Nanobody variants against a DUF1311 domain-containing protein

The surface we are looking at is mostly helical. The binder covers a stretch near the target's amino terminus and a second stretch much further along the chain, where methionines, cysteines and alanines lie beside polar and charged side chains. The target is a DUF1311 domain-containing protein from Rhodanobacteraceae, possibly just one domain of it, and the binder is a nanobody of 116 residues.

Here is the target: MDNAQSQAAMDECASKSLAAADKELNQVYQQVLAKYASDKVFTAKLRTAQKAWVAFRDAELEARYPASDKGLQYGSVYPMCADNELEAMTRKRIEELRAWLKGTQEGDVCAGSYQSNS

And here is the starting design: QLQLVESGGGLVQAGGSLRLSCTASGSTGSMGWFRQGPGKEREFVAYISSIGGRTYYADSVKGRFTISRDNAKNTLYLQMNSLKSEDTAVYYCAAFGVGSGDGLVWGKGTRVTVSS

In silico complex, binder last:
């Protein structure tokens, strides 16, 4: 395996890692929507928030790598760097969404839409 | 600019264990281990993502080797168990440097010899 093949092997692993994070994000998002299905106001606003988050993720990556020709400006490492950054943001969002699954204890004055633990 | 230094190689009996370390001079993205055996081309061994702890292994080492990292110490590890003579190689640490733009950065390697 020469240096180009070694870099491609790393790129494939990064792509698989991002795909796993995307799959987990979709699963957690659907779990929250299902758990809160009777709260139509919350689920509508969560859908709006998730759409805004996807747009934010894409825009944030563009702010980090703003050149129109990314290969020319950032070199051959750009696909791996982009995949790592997207994964990092996606896994942070997964943990934010898990807060609705975890819920909160009775008496939390800042609970908002979080359901109480049973 | 990013520099990688491997350590922990040596001579070990078949069936034994070794732990390799790779210290980076700064923050890194994804990291991996590669190896080059006598008369062979360099081959992929293991991969770890920057923050998620997602790992991938070559089939020849799956179940015997474990990749891990300590980002606070900028250090990558490879725990090698149940070593075989086929694992004899120079082991290389590789990383994508954040903002480097130059592709993979490589260490100079650490030699592992597994004797029967």
């Amino acid at each position: 395996m020469d240096n180009a093949q070694s870099q491609a092997a790393m790129d494939e692993c990064a792509s698989k890692s991002l795909a796993a994070a995307d799959k987990e994000l979709n699963q957690v998002y659907q779990q929250v929507l299902a758990k809160y299905a009777s709260d139509k106001v919350f689920t509508a606003k969560l859908r709006t928030a998730q759409k805004a988050w996807v747009a934010f993720r894409d825009a944030e990556l563009e702010a980090r790598y703003p050149a129109s020709d990314k290969g020319l400006q950032y070199g051959s490492v750009y696909p791996m760097c982009a995949d790592n950054e997207l994964e990092a943001m996606t896994r942070k969002r997964i943990e934010e969404l898990r807060a609705w699954l975890k819920g909160t204890q009775e008496g939390d004055v800042c609970a908002g839409s979080y359901q109480s633990n049973s | 600019q990013l520099q990688l230094v491997e350590s922990g190689g040596g001579l070990v009996q078949a069936g034994g264990s070794l732990r390799l370390s790779c210290t980076a001079s700064g923050s890194t993205g994804s990291m991996g281990w590669f190896r080059q055996g006598p008369g062979k081309e360099r081959e992929f061994v293991a991969y770890i993502s920057s923050i998620g702890g997602r790992t991938y292994y070559a089939d020849s080492v799956k179940g015997r080797f474990t990749i891990s990292r300590d980002n606070a110490k900028n250090t990558l590890y490879l725990q090698m168990n149940s070593l075989k003579s086929e694992d004899t190689a120079v082991y290389y640490c590789a990383a994508f440097g954040v903002g480097s733009g130059d592709g993979l950065v490589w260490g100079k390697g650490t030699r592992v010899t597994v004797s029967s």

All structures and outcomes are computed rather than measured, with effects on binding judged from models of the complex and how their interfaces rank. Residues are numbered sequentially along each chain, not by an antibody scheme. We compare each candidate with the reference, meaning the best design so far, which at first is the starting design.

1. We begin with Y47F, at the edge of the binder's CDR2 loop, where tyrosine rests against the target's M10, C13 and A14. For this binder, the swap is predicted to hinder binding. The candidate has no reliable placement on the target, so we cannot read new contacts. Since phenylalanine lacks only the hydroxyl, that group probably matters alongside the ring.

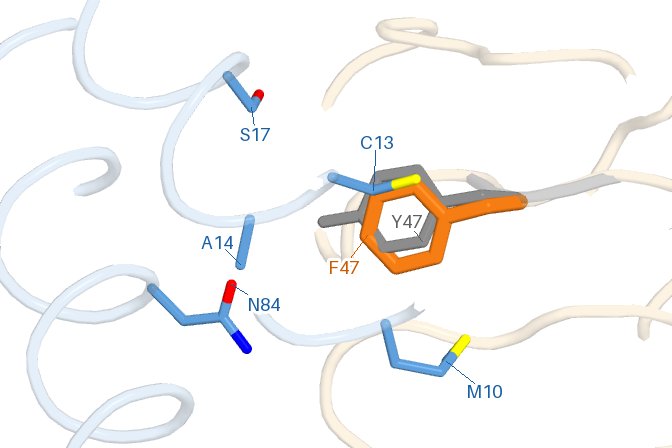
Y47F laid onto the reference pose near target M10, C13, A14 and N84, with the old side chain gray, the new one orange and target residues blue. Only one of the repeated predictions is pictured each time, with dashes for its possible hydrogen bonds; the text goes by what most predictions agree on, which may be fewer bonds.

2. Next is L104R, toward the end of CDR3, where leucine lies against the target's S6, Q7 and M10. Predicted target engagement is reduced relative to the reference, and the model cannot settle on a complex. A long, charged arginine may be a poor substitute for a compact hydrophobic group beside a methionine.

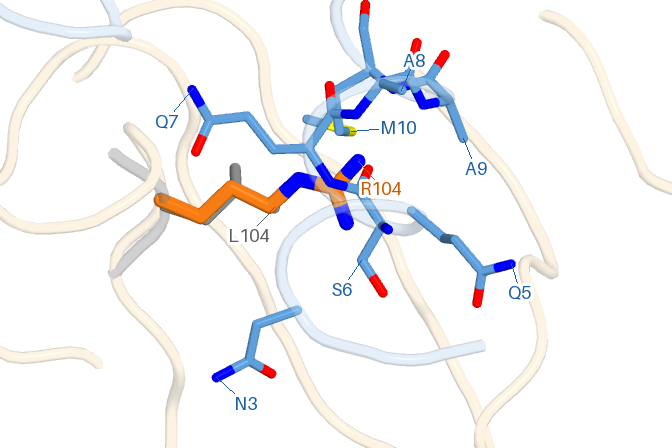
L104R laid onto the reference pose, with target S6, Q7 and M10.

3. This candidate combines S49I/F96R. S49 in CDR2 only grazes the target's S17 and E87, while F96 in CDR3 presses against target Q7, M10, V77 and M80. The prediction flags a possible affinity loss, with no trustworthy pose. Charge in a largely nonpolar patch could be responsible, as could a greasy group near a glutamate, and we cannot separate the two.

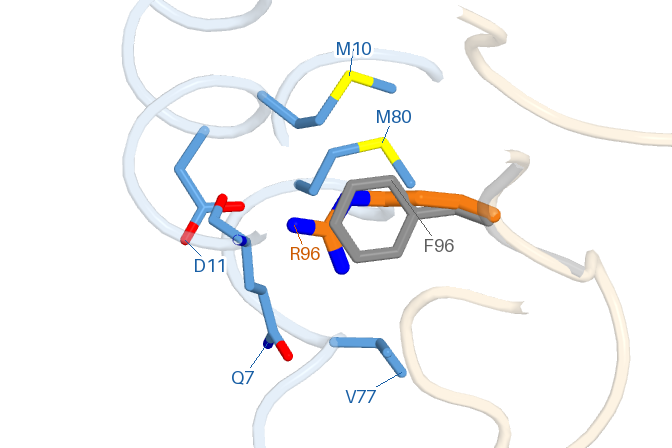
F96R laid onto the reference pose, among target Q7, M10, V77 and M80.

4. Now take R54L in CDR2. The arginine leans on the target's S17 and brings its positive charge close to that of target R91. For this binder, R54L is expected to weaken binding, and the docking becomes uncertain. Removing the like charge is apparently not sufficient, perhaps because leucine puts hydrophobic bulk in polar surroundings.

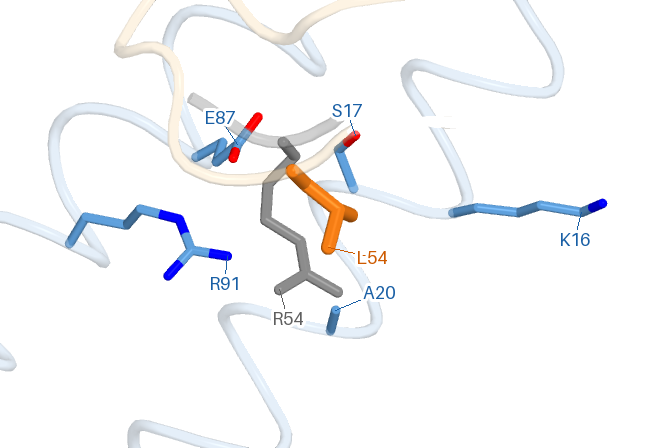
R54L beside target S17, E87 and R91.

5. We move to CDR1 for G29L, replacing a glycine that makes only glancing contact with the target's N84. Modelled engagement falls below that of the reference. There is no dependable structure to inspect, but leucine may be too large to sit comfortably at this spot.

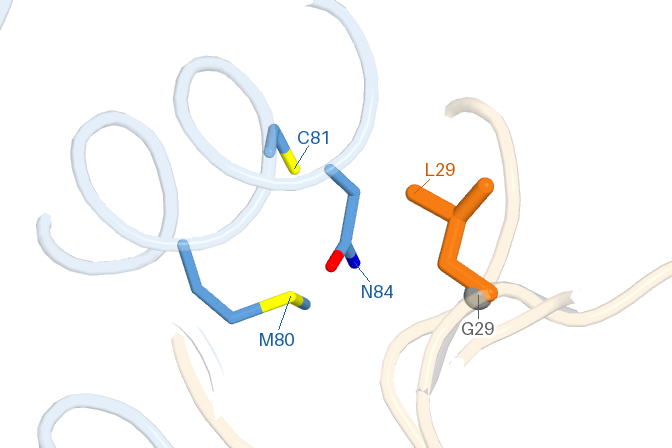
G29L laid onto the reference pose, near target M80, C81 and N84.

6. A94G/G103S changes both ends of CDR3. A94 just brushes the target's M10, and G103 sits at the fringe of target Q7, S76 and V77. The calculation points to a possible loss of affinity and leaves the binder's position unresolved. Such light contacts do not explain the result, and either swap could be responsible.

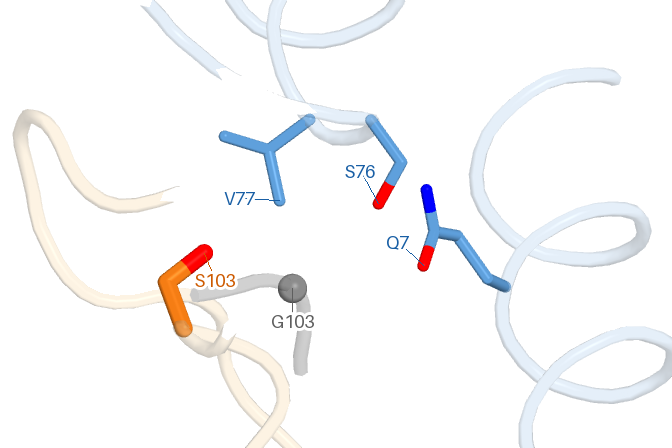
G103S with target Q7, S76 and V77.

7. Consider G32V, just after CDR1, where glycine scarcely reaches the target's M10. The swap is predicted to hinder this binder, and no convincing complex emerges. One reading is that the absence of a side chain leaves room for the methionine, room that a branched valine would take up.

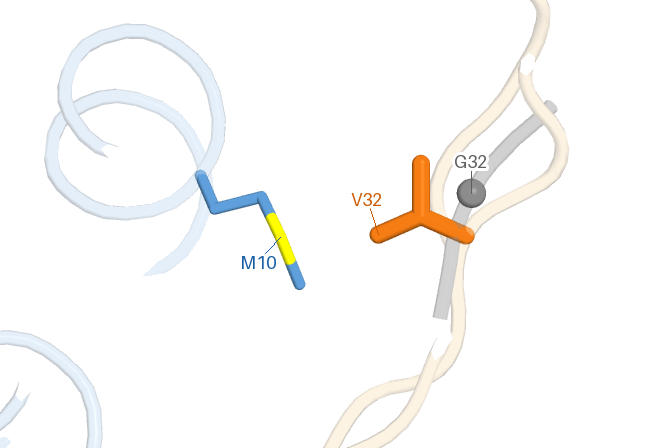
G32V next to target M10.

8. In S30I/F96W, we replace a CDR1 serine that hydrogen-bonds to the target's N84, along with the phenylalanine against target Q7, M10, V77 and M80. Computed engagement is lower than for the reference, which is still the starting design. The pose is too uncertain to interpret. Isoleucine has no hydroxyl to offer and tryptophan may crowd its neighbours, so both are suspects.

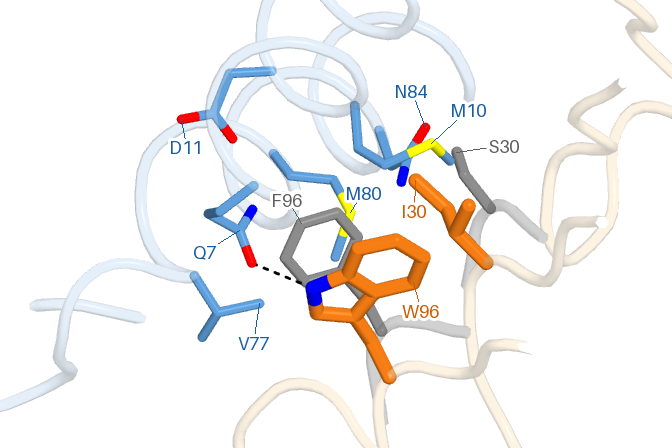
S30I/F96W with target Q7, M10, V77, M80 and N84.

9. F96A takes that same phenylalanine, with its contacts to the target's Q7, M10, V77 and M80, down to a methyl group. For this binder, F96A is predicted to help binding, and it becomes the reference. Alanine makes only faint contact with target M80 and C81, so added packing at this position is not the explanation. The ring may have kept the surrounding surfaces from settling together, which would also fit the candidates carrying arginine or tryptophan here.

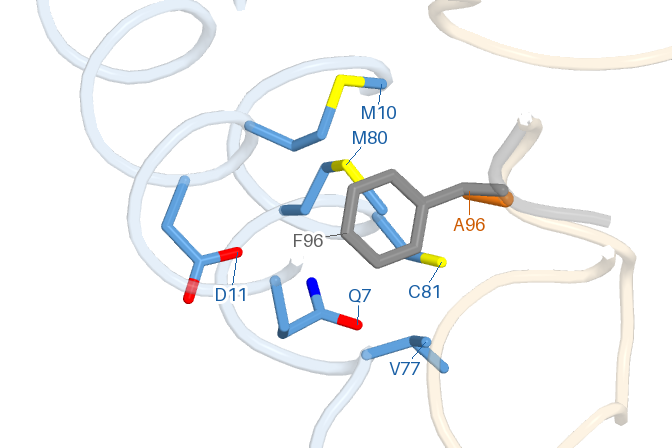
F96A with target Q7, M10, V77, M80 and C81.

10. With A96 in place, we try L104Y. The leucine now touches the target's M80 as well as S6, Q7 and M10. Predicted engagement is greatly reduced relative to the reference, and the binder cannot be placed with confidence. Tyrosine is longer, flatter and polar at its tip, and probably does not fit the space that leucine fills.

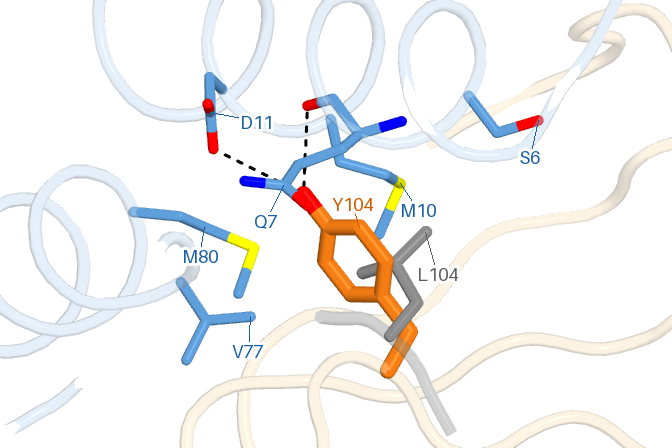
L104Y among target S6, Q7, M10 and M80.

11. G29S/S30G exchanges two neighbours in CDR1. G29 skims the target's N84, while S30 hydrogen-bonds to it through both backbone and side chain. The prediction flags a possible affinity gain, and we carry both swaps forward. S29 now rests against target C81 and N84, and G30 keeps the backbone bond. Elsewhere, binder F44 meets target M1, binder S49 hydrogen-bonds to target E87, and the backbone of binder S50 bonds to target N84. The loops seem to seat better, though the credit belongs to the pair.

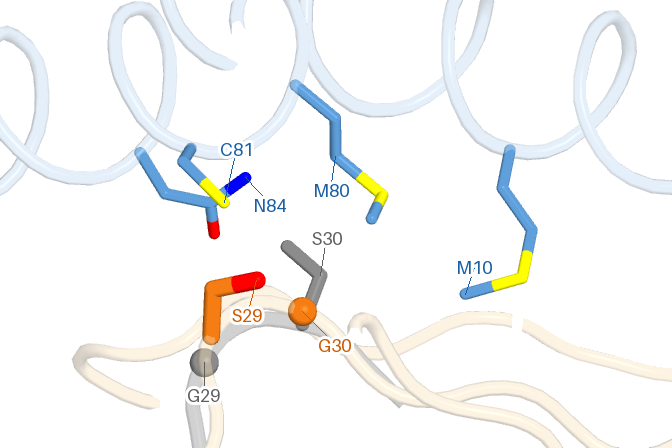
G29S/S30G near target M80, C81 and N84.

12. We turn to Y47H. In the current reference, the tyrosine covers the target's M10, C13 and A14 and also hydrogen-bonds to target N84. For this binder, the swap is expected to hinder binding severely. No reliable pose results. Histidine is shorter and more polar, and likely cannot provide both the packing and the reach. That bond to N84 also suggests why phenylalanine falls short.

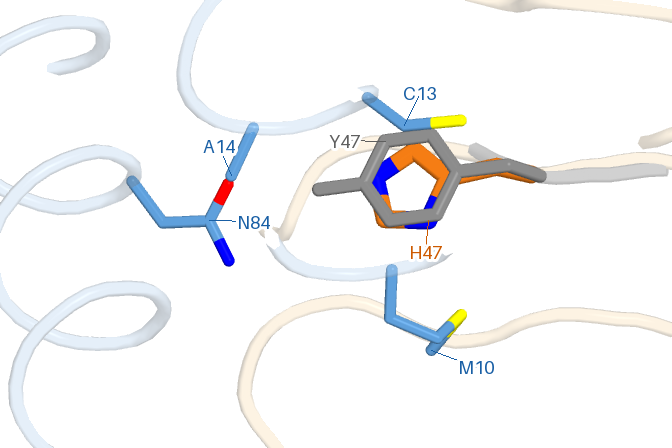
Y47H with target M10, C13, A14 and N84.

13. S29L replaces the serine that sits against the target's C81 and N84. Modelled engagement is reduced relative to the reference. Leucine keeps those contacts and extends to target E85, while binder L104 picks up target M80. However, binder Y47 and S50 lose their hydrogen bonds to target N84, and binder A96 parts from target V77. The larger side chain appears to buy local contact at the expense of the surrounding fit.

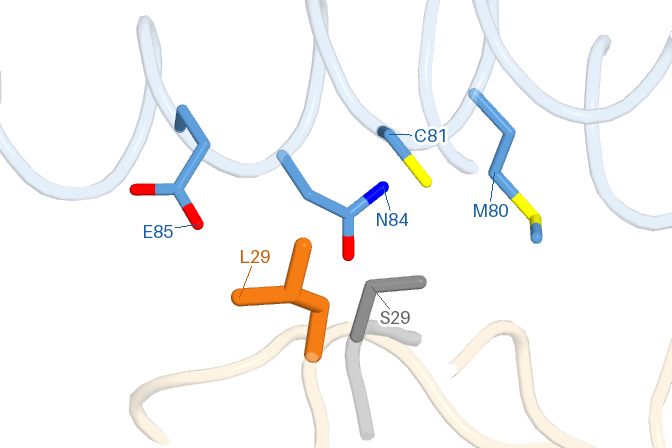
S29L beside target C81, N84 and E85.

14. Back in CDR2, I51T changes an isoleucine lying against the target's A88 and R91. Here the calculation flags a possible affinity loss. Threonine still touches A88 but no longer R91. Isoleucine's larger hydrocarbon surface probably suits the nonpolar stem of that arginine, a reminder that charged residues can be packing partners too.

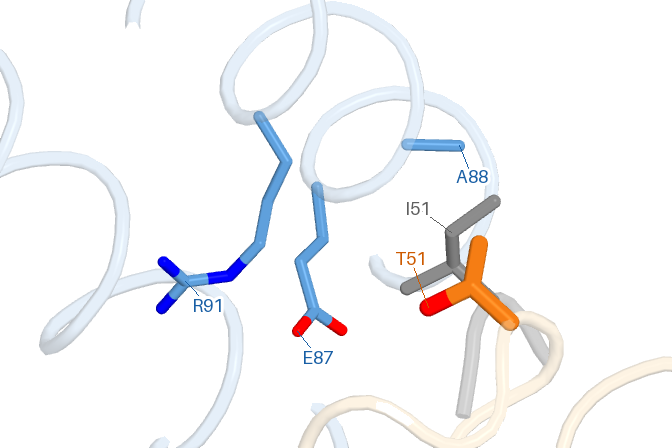
I51T with target E87, A88 and R91.

15. L104D puts an aspartate where leucine meets the target's S6, Q7 and M10. For this binder, predicted binding is far weaker, and the model finds no credible arrangement. Burying a carboxylate against methionine is likely costly. Taken with arginine and tyrosine, this suggests a position that needs a nonpolar side chain of moderate size.

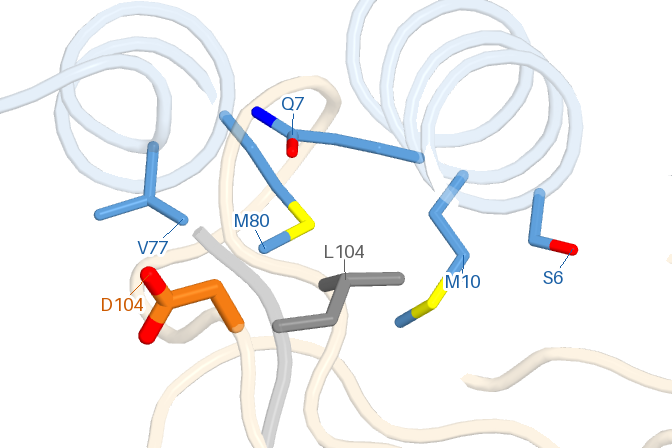
L104D laid onto the reference pose, with target S6, Q7 and M10.

16. Now we pair G30S/R54S. G30 bonds through its backbone to the target's N84, and R54 touches target S17 near the like charge of R91. Computed engagement is comparable to the reference, which we keep. S54 stays against S17 and hydrogen-bonds to R91. Binder S30 and S29 bond to N84 and binder L104 reaches target M80, but binder S50 loses both its bond and its packing with N84. Gains and losses may cancel, or each swap may simply do little.

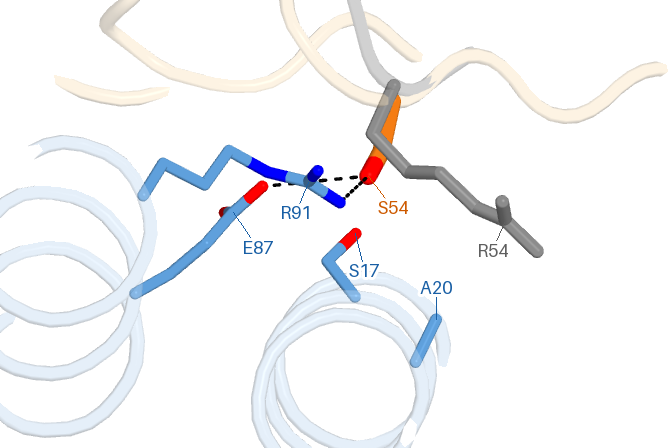
R54S near target S17, E87 and R91.

17. S49Q lengthens the CDR2 side chain that hydrogen-bonds to the target's E87. The prediction signals a possible drop in affinity. Glutamine keeps that bond and both touches and bonds to target N84. Binder S29 also gains a bond to N84, while binder S50 stops packing there. These contacts do not readily explain the outcome, although fitting a longer, flexible side chain may carry a cost.

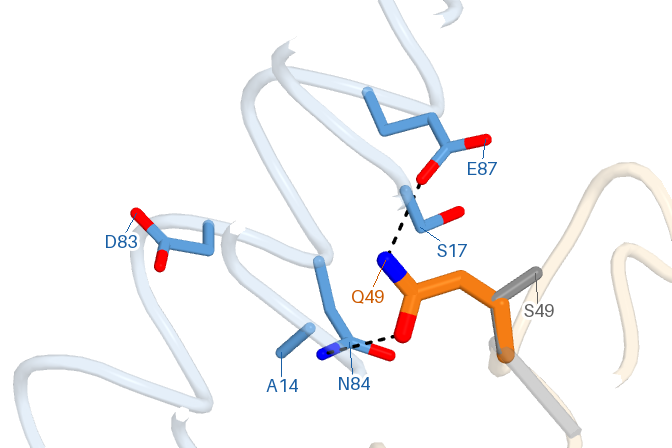
S49Q with target S17, N84 and E87.

18. R54G removes the side chain that rests on the target's S17 and holds a positive charge near target R91. For this binder, the swap is predicted to help binding greatly, and it joins the reference. The glycine backbone hydrogen-bonds to target S17 and E87. Further off, binder S29 gains a bond to target N84, and binder D102 to target S76. Relief of repulsion may contribute, but the leucine and serine candidates remove the charge too, without a predicted gain. Glycine's small size and flexibility probably let the backbone itself approach the target.

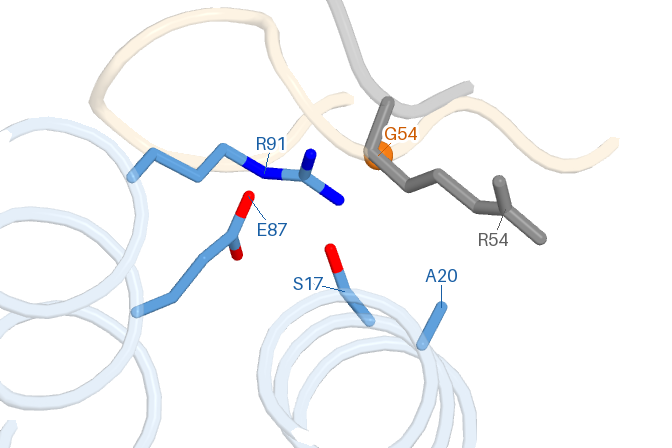
R54G beside target S17, E87 and R91.

19. G32P puts a proline in place of the glycine that lightly contacts the target's M10. Predicted engagement is far below that of the reference. Proline does press against M10, but binder F34 loses its own contact with that methionine, and binder S29 gives up its packing on target C81 and its bond to N84. As with valine, added bulk seems disruptive here, and proline may also distort the strand.

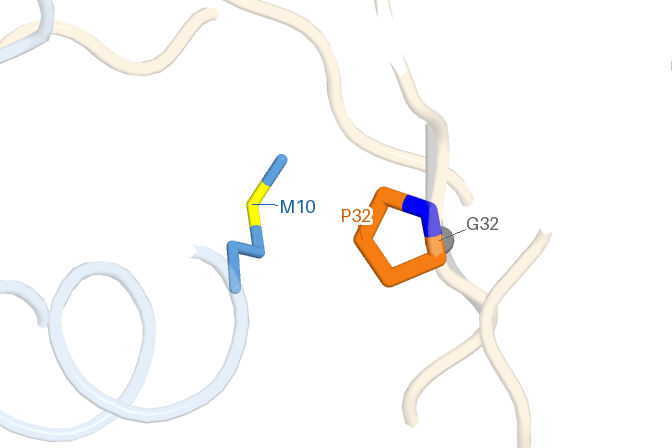
G32P next to target M10.

The best design of the series is candidate 18, which carries G29S/S30G/R54G/F96A. It ranks far above the start in predicted binding, and its interface is modelled with confidence.

Its sequence is: QLQLVESGGGLVQAGGSLRLSCTASGSTSGMGWFRQGPGKEREFVAYISSIGGGTYYADSVKGRFTISRDNAKNTLYLQMNSLKSEDTAVYYCAAAGVGSGDGLVWGKGTRVTVSS

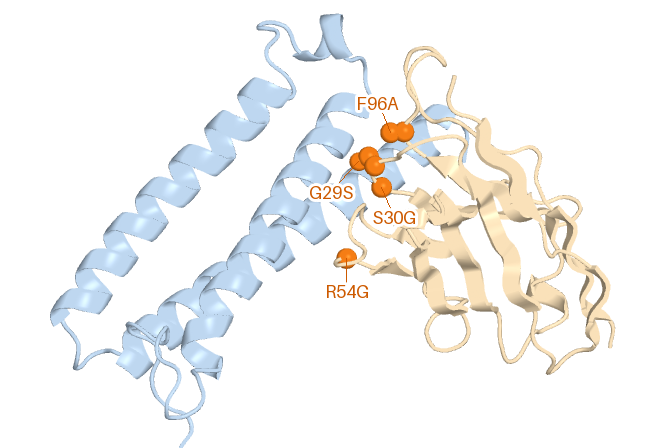
The whole final complex, with the target pale blue, the binder pale orange and the positions of G29S/S30G/R54G/F96A as orange spheres.

So what does this target want from a binder? Around its M10 and C13, the predictions favor aromatic and aliphatic packing, supplied by binder F34, F44, Y47, Y56 and L104. Two of these are tested here. Position 47 does best with tyrosine, whose ring packs while its hydroxyl can reach target N84, and position 104 does best with leucine. On the other helical stretch, isoleucine is preferred to threonine at binder position 51, against target A88 and R91.

Around the target's S17, N84 and E87, the predictions favor small residues that bring hydroxyls and backbone within hydrogen-bonding range: serine at binder position 29 paired with glycine at 30, serine at 49, and glycine at 54. Binder R42 and D102 add hydrogen bonds to the target's amino terminus and S76 loop respectively, though no candidate tests them.

The predictions also favor leaving room, with glycine at binder position 32 and alanine at 96. They argue against bulk at 29, 32, 49, 54 and 96, against charge or a tyrosine ring at 104, and against giving up the tyrosine at 47. On this surface, a side chain that touches more of the target can still lower predicted affinity, so we judge each swap by what happens across the whole interface.